A nanobody against an LprI-like domain from Sphingomonadaceae

A tryptophan, with charged and polar helix residues for neighbours, marks one side of this site, and a hydrophobic loop marks the other. The target is a lysozyme inhibitor LprI-like N-terminal domain-containing protein from Sphingomonadaceae, and the binder is a 121-residue nanobody. Nothing here is measured: every structure and outcome is computed.

Target sequence: MSLMLMLAAVSVSPDCKNTSVQAELNDCAHSEFLKADRALNAQWKTTLRLFRERSPDDEARLRAAQRAWLTFRDAECEARWPFDLGVSLDKMLHINCLTNLTIERTEMLAELAKDI

Starting nanobody: QVQLVESGGGLVQAGGSLRLSCAASGFDFEFSTFYWYRQAPGKEREWVAAIRISIDVMRYADSVKGRFTISRDNAKNTVYLQMNSLKPEDTAVYYCNVYYTEVGSIGEGYWGQGTQVTVSA

Numbering is sequential along each chain, with no antibody scheme. Target residues are called such, and all others are the binder's. Each mutant is built on the working design, the best so far, and compared with it.

Y35V shrinks a CDR1 tyrosine that rests against L85 in the target's loop. The variant's predicted engagement with the target intensifies. V35 still meets target L85, so a compact aliphatic side chain seems sufficient, though the contacts do not explain the gain. Y35V enters the working design.

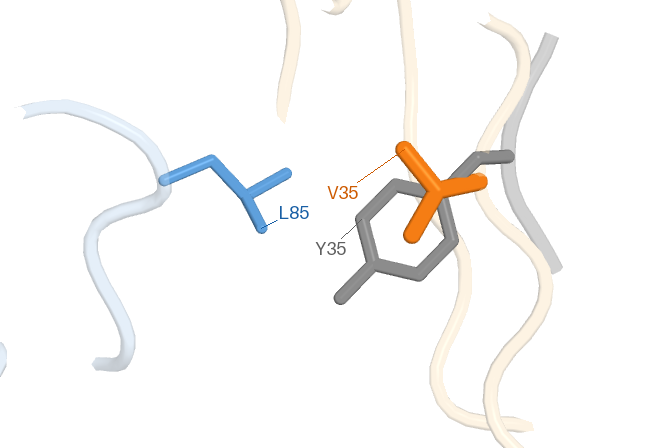
Y35V beside target L85, with the old side chain gray, the new one orange and target residues blue. The close-ups each come from a single predicted structure, whose polar contacts are dashed; only those that persist from model to model count as bonds in the text.

R52I/V103G alters two loops. In CDR2, R52 lies against target D74 and hydrogen-bonds to target H94. In CDR3, V103 contacts target W44, Q66 and R67, with a backbone hydrogen bond to the tryptophan. Per the calculation, the pair appears to compromise binding severely. No reliable pose emerges. Isoleucine cannot supply arginine's hydrogen bond and glycine has no side chain to bury, so either could be responsible.

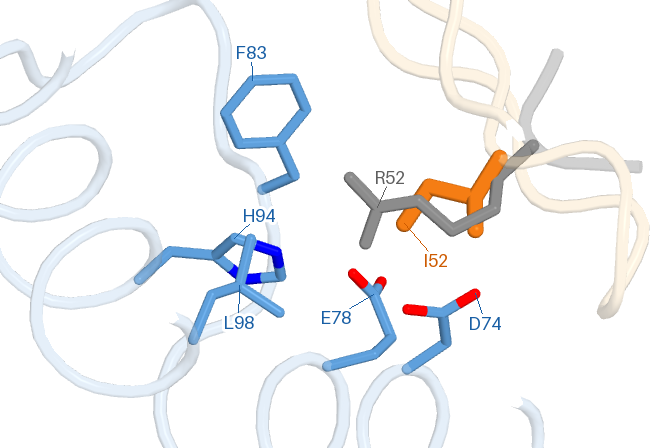
R52I with target D74, E78, F83 and H94.

I55K puts a positive charge in CDR2, where isoleucine sits against target D74, A75 and E78. With I55K installed, the nanobody is predicted to be a far inferior binder. Its placement becomes uncertain. Despite the nearby acids, this spot probably favours a branched hydrocarbon lying along the helix.

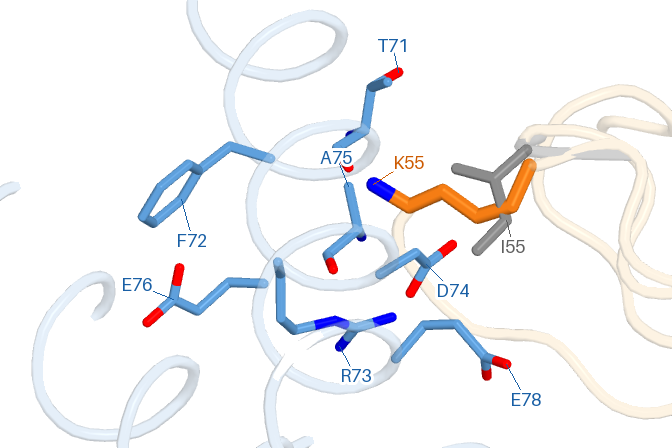
I55K laid onto the earlier pose, near target D74, A75 and E78.

G104V adds a side chain to a CDR3 glycine that only grazes target N41 and W44. The mutation is expected to weaken the complex greatly. The model settles on no trustworthy arrangement. Valine may crowd a largely polar surface or restrict a turn that glycine makes easily.

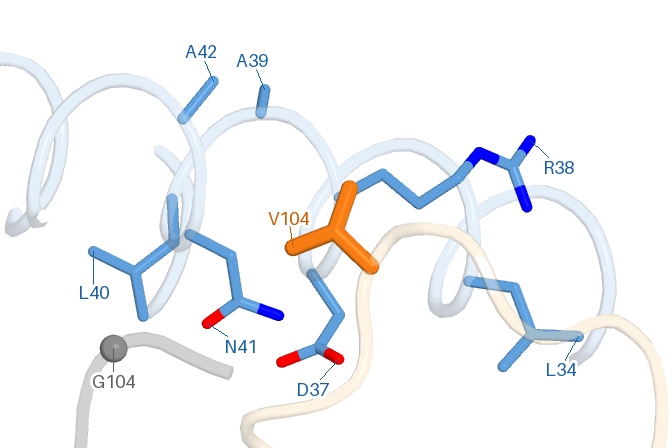
G104V laid onto the earlier pose, near target D37, L40 and N41.

I55T/Y99K replaces the isoleucine lying along target D74, A75 and E78, and a CDR3 tyrosine that leans on target H30. This variant's modelled engagement fades sharply. It has no dependable pose. Lost hydrophobic surface at position 55 would fit the I55K result, but Y99K may contribute too.

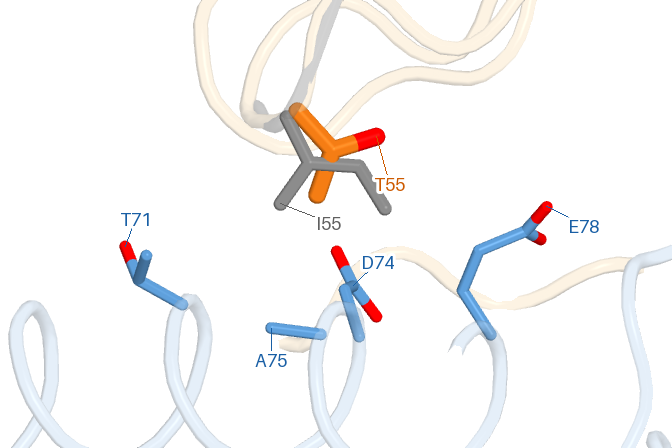
I55T laid onto the earlier pose, near target D74, A75 and E78.

G104F tries an aromatic ring at the glycine skimming target N41 and W44. In the prediction, it appears to compromise binding badly. No convincing complex forms. As with valine, hydrophobic bulk seems ill suited here.

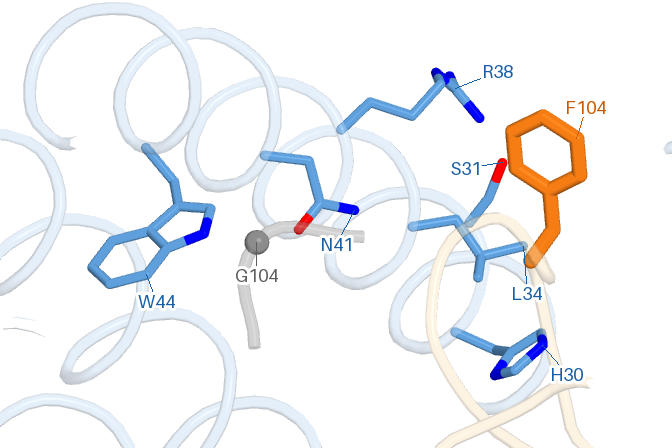
G104F laid onto the earlier pose, near target L34, R38, N41 and W44.

S54I/V57G changes CDR2, where S54 hydrogen-bonds to target D74 and V57 rests against target E78. With both installed, the nanobody is expected to prove a much poorer binder. The pose is unresolved. A hydroxyl and a small hydrophobic contact disappear together, and their effects cannot be separated.

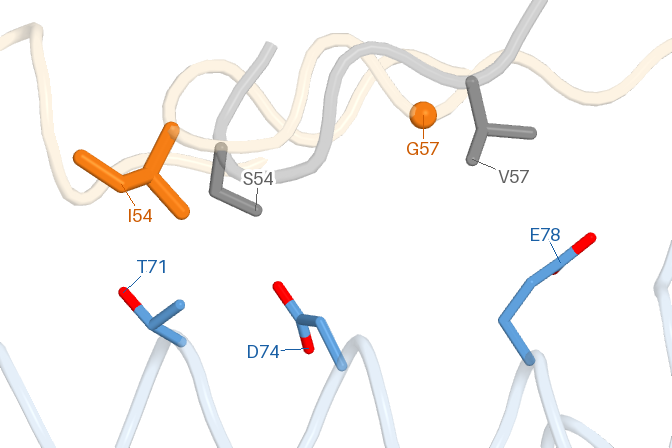
S54I/V57G with target T71, D74 and E78.

T101P replaces a CDR3 threonine in contact with target L70. Note: T101P is expected to weaken the complex. P101 merely brushes target F33, D37 and R73. Losing the leucine contact is a plausible cause, as is proline's constraint on the backbone.

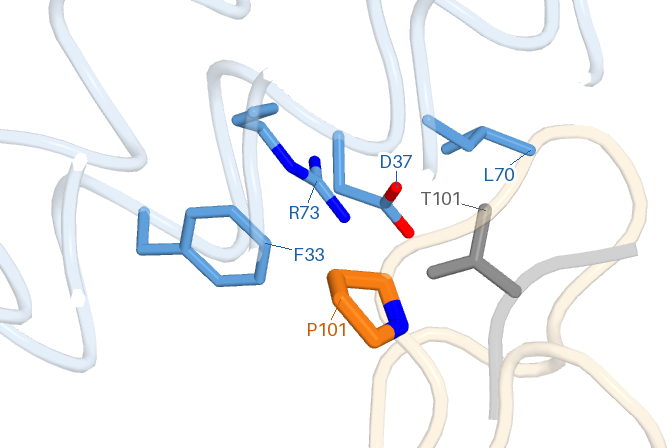
T101P with target F33, D37, L70 and R73.

I106R lengthens and charges a CDR3 residue at the fringe of target D37. The variant's computed engagement falls steeply. No credible pose supports a salt bridge to that aspartate, and the faint original contact does not explain so large a loss.

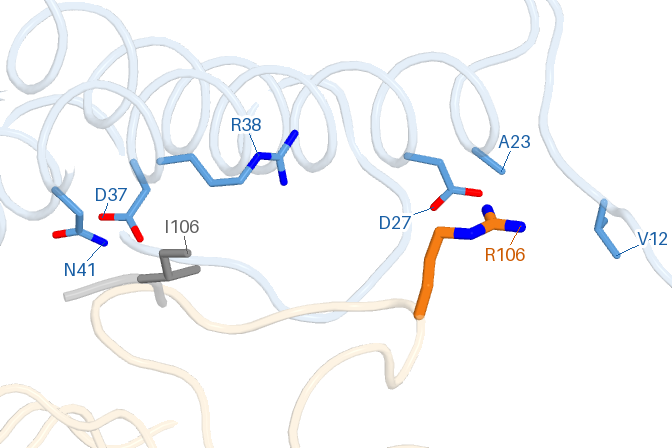
I106R laid onto the earlier pose, near target D37, R38 and N41.

R59Y exchanges a CDR2 arginine that forms a salt bridge with target E78 and a hydrogen bond to the backbone of target F83. Per the calculation, R59Y appears to compromise binding. Y59 hydrogen-bonds to target E78 and lies against it and target F83, while A50 loses its contact with target L85. A neutral ring seems an incomplete substitute for the charge pair and backbone bond.

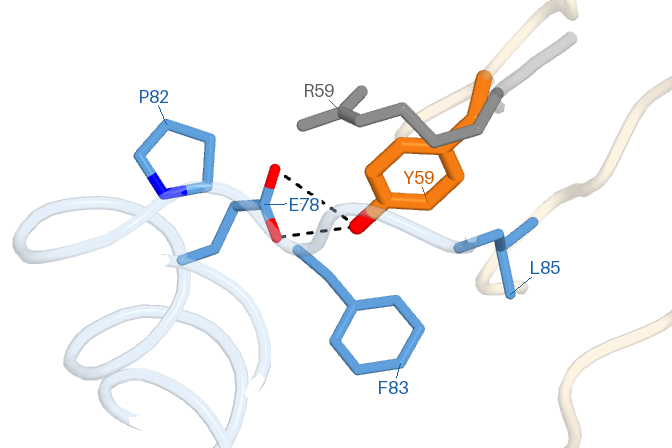
R59Y with target E78, P82, F83 and L85.

F31S/S105A alters a CDR1 ring spread across target R67, L70 and T71, and a CDR3 serine lightly touching target D37 and N41. With these installed, the nanobody is predicted to bind far less well. It cannot be placed with confidence. Removing the ring's broad contact is the likelier cause, but neither mutation is tested alone.

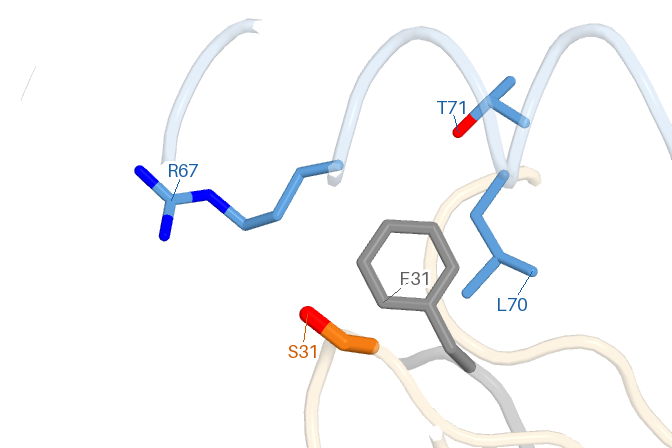
F31S with target R67, L70 and T71.

G107F adds a ring to a CDR3 glycine that just reaches target D37. It is expected to leave the complex about as strong as before. F107 finds no consistent partner, and V103 loses its backbone hydrogen bond to target W44. The ring seems tolerated but unused, and is not kept.

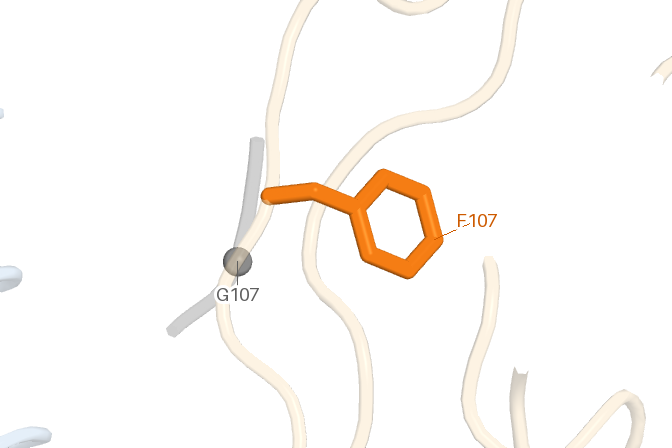
G107F, with the old binder laid onto the new pose and no target residue close enough to draw.

S105G trims the serine at the edge of target D37 and N41. The variant's predicted engagement intensifies. G105 only grazes target N41, and the V103 backbone bond to target W44 is lost. The contacts do not explain the gain, though added flexibility may help CDR3 settle. The working design becomes Y35V/S105G.

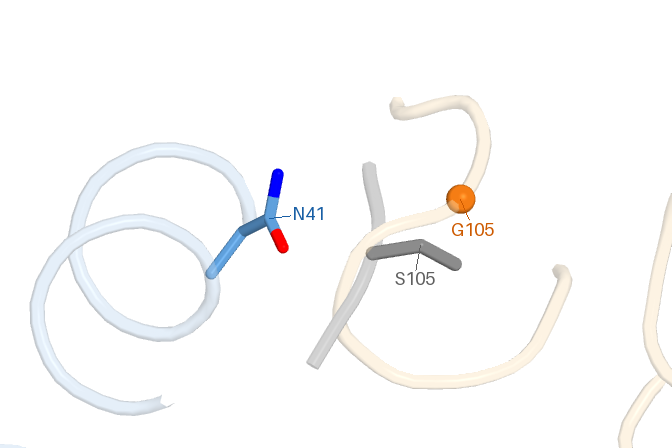
S105G beside target N41.

F31D/Y100E puts acids in place of the ring covering target R67, L70 and T71 and a CDR3 tyrosine in faint contact with target D37. In the model, the pair appears to compromise binding heavily. No reliable pose remains. Aspartate would cover the target's leucine poorly, and E100 may repel target D37.

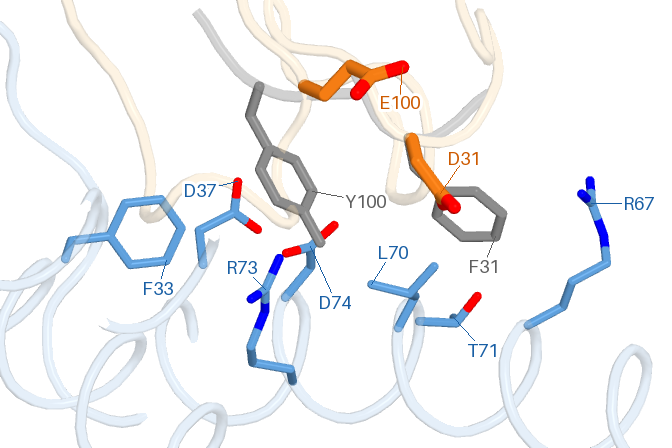
F31D/Y100E laid onto the earlier pose, near target D37, R67, L70 and R73.

F31L/G104D changes the same ring on target R67, L70 and T71, along with the glycine now skirting target N41 and K45. With both installed, the nanobody is predicted to be an inferior binder. The pose shifts. L31 retains target R67 and L70, and D104 gains a hydrogen bond to target W44 and a salt bridge with target R63. Meanwhile V35 and A50 both leave target L85. Position 104 can evidently hold a polar side chain, but the new bonds may not repay the lost hydrophobic contacts.

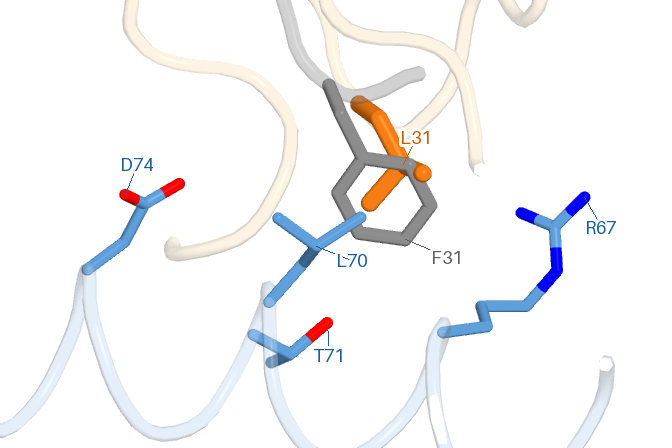
F31L with target R67, L70 and T71.

V103E/G107Y replaces the valine against target W44 and Q66 and the glycine brushing target L34 and D37. Note: the pair is expected to strengthen the complex greatly. The pose shifts, and E103 lies along target W44, R63, Q66 and R67, forming salt bridges with the arginines and a backbone hydrogen bond to the glutamine. Y107 rests on target F33, hydrogen-bonds to target R73 and bonds through its backbone to target D37. I106 gains a backbone bond to target D37 and contact with target N41. Glutamate plausibly suits the basic patch, and tyrosine offers a hydroxyl that F107 lacked, but neither earns the credit alone. Both are kept.

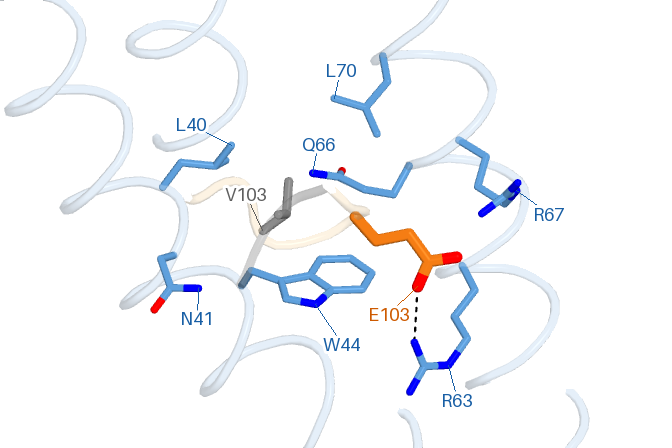
V103E with target W44, R63, Q66 and R67.

The best design overall is Y35V/V103E/S105G/G107Y, predicted to bind far better than the start, with a confidently modelled interface.

Final nanobody: QVQLVESGGGLVQAGGSLRLSCAASGFDFEFSTFVWYRQAPGKEREWVAAIRISIDVMRYADSVKGRFTISRDNAKNTVYLQMNSLKPEDTAVYYCNVYYTEEGGIYEGYWGQGTQVTVSA

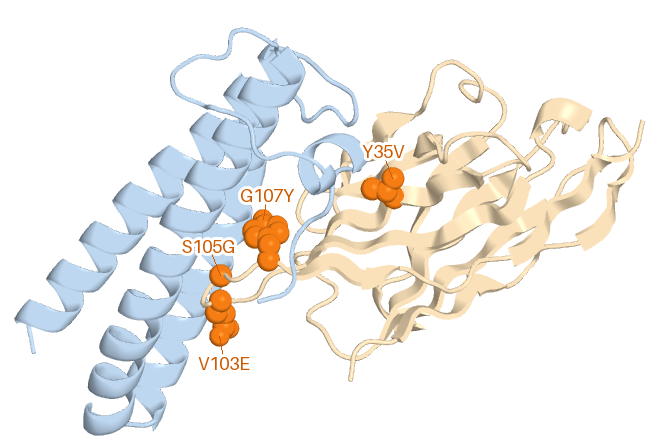
The final complex, with the target pale blue, the binder pale orange and side chains that differ from the start as orange spheres.

The predictions favour a binder that matches each patch of this target. Target R63 and R67 take acids: E103 reaches both, and D28 and E30 join it at target R67. Target L70 suits the ring of F31, and target F33 and R73 suit tyrosine at 107. Around target D74, E78 and H94, the favoured CDR2 keeps arginines at 52 and 59, a hydroxyl at 54 and branched hydrophobic side chains at 55 and 57. Target L85 takes nonpolar contact from V35, W47 and A50. Glycines at 104 and 105 suit a CDR3 whose backbone bonds to target D37 and N41.

The predictions argue against hydrophobic bulk at 104, proline at 101, tyrosine at 59 and, less certainly, small polar residues at 31. They also disfavour lysine at 55 and arginine at 106, even though target acids lie close by.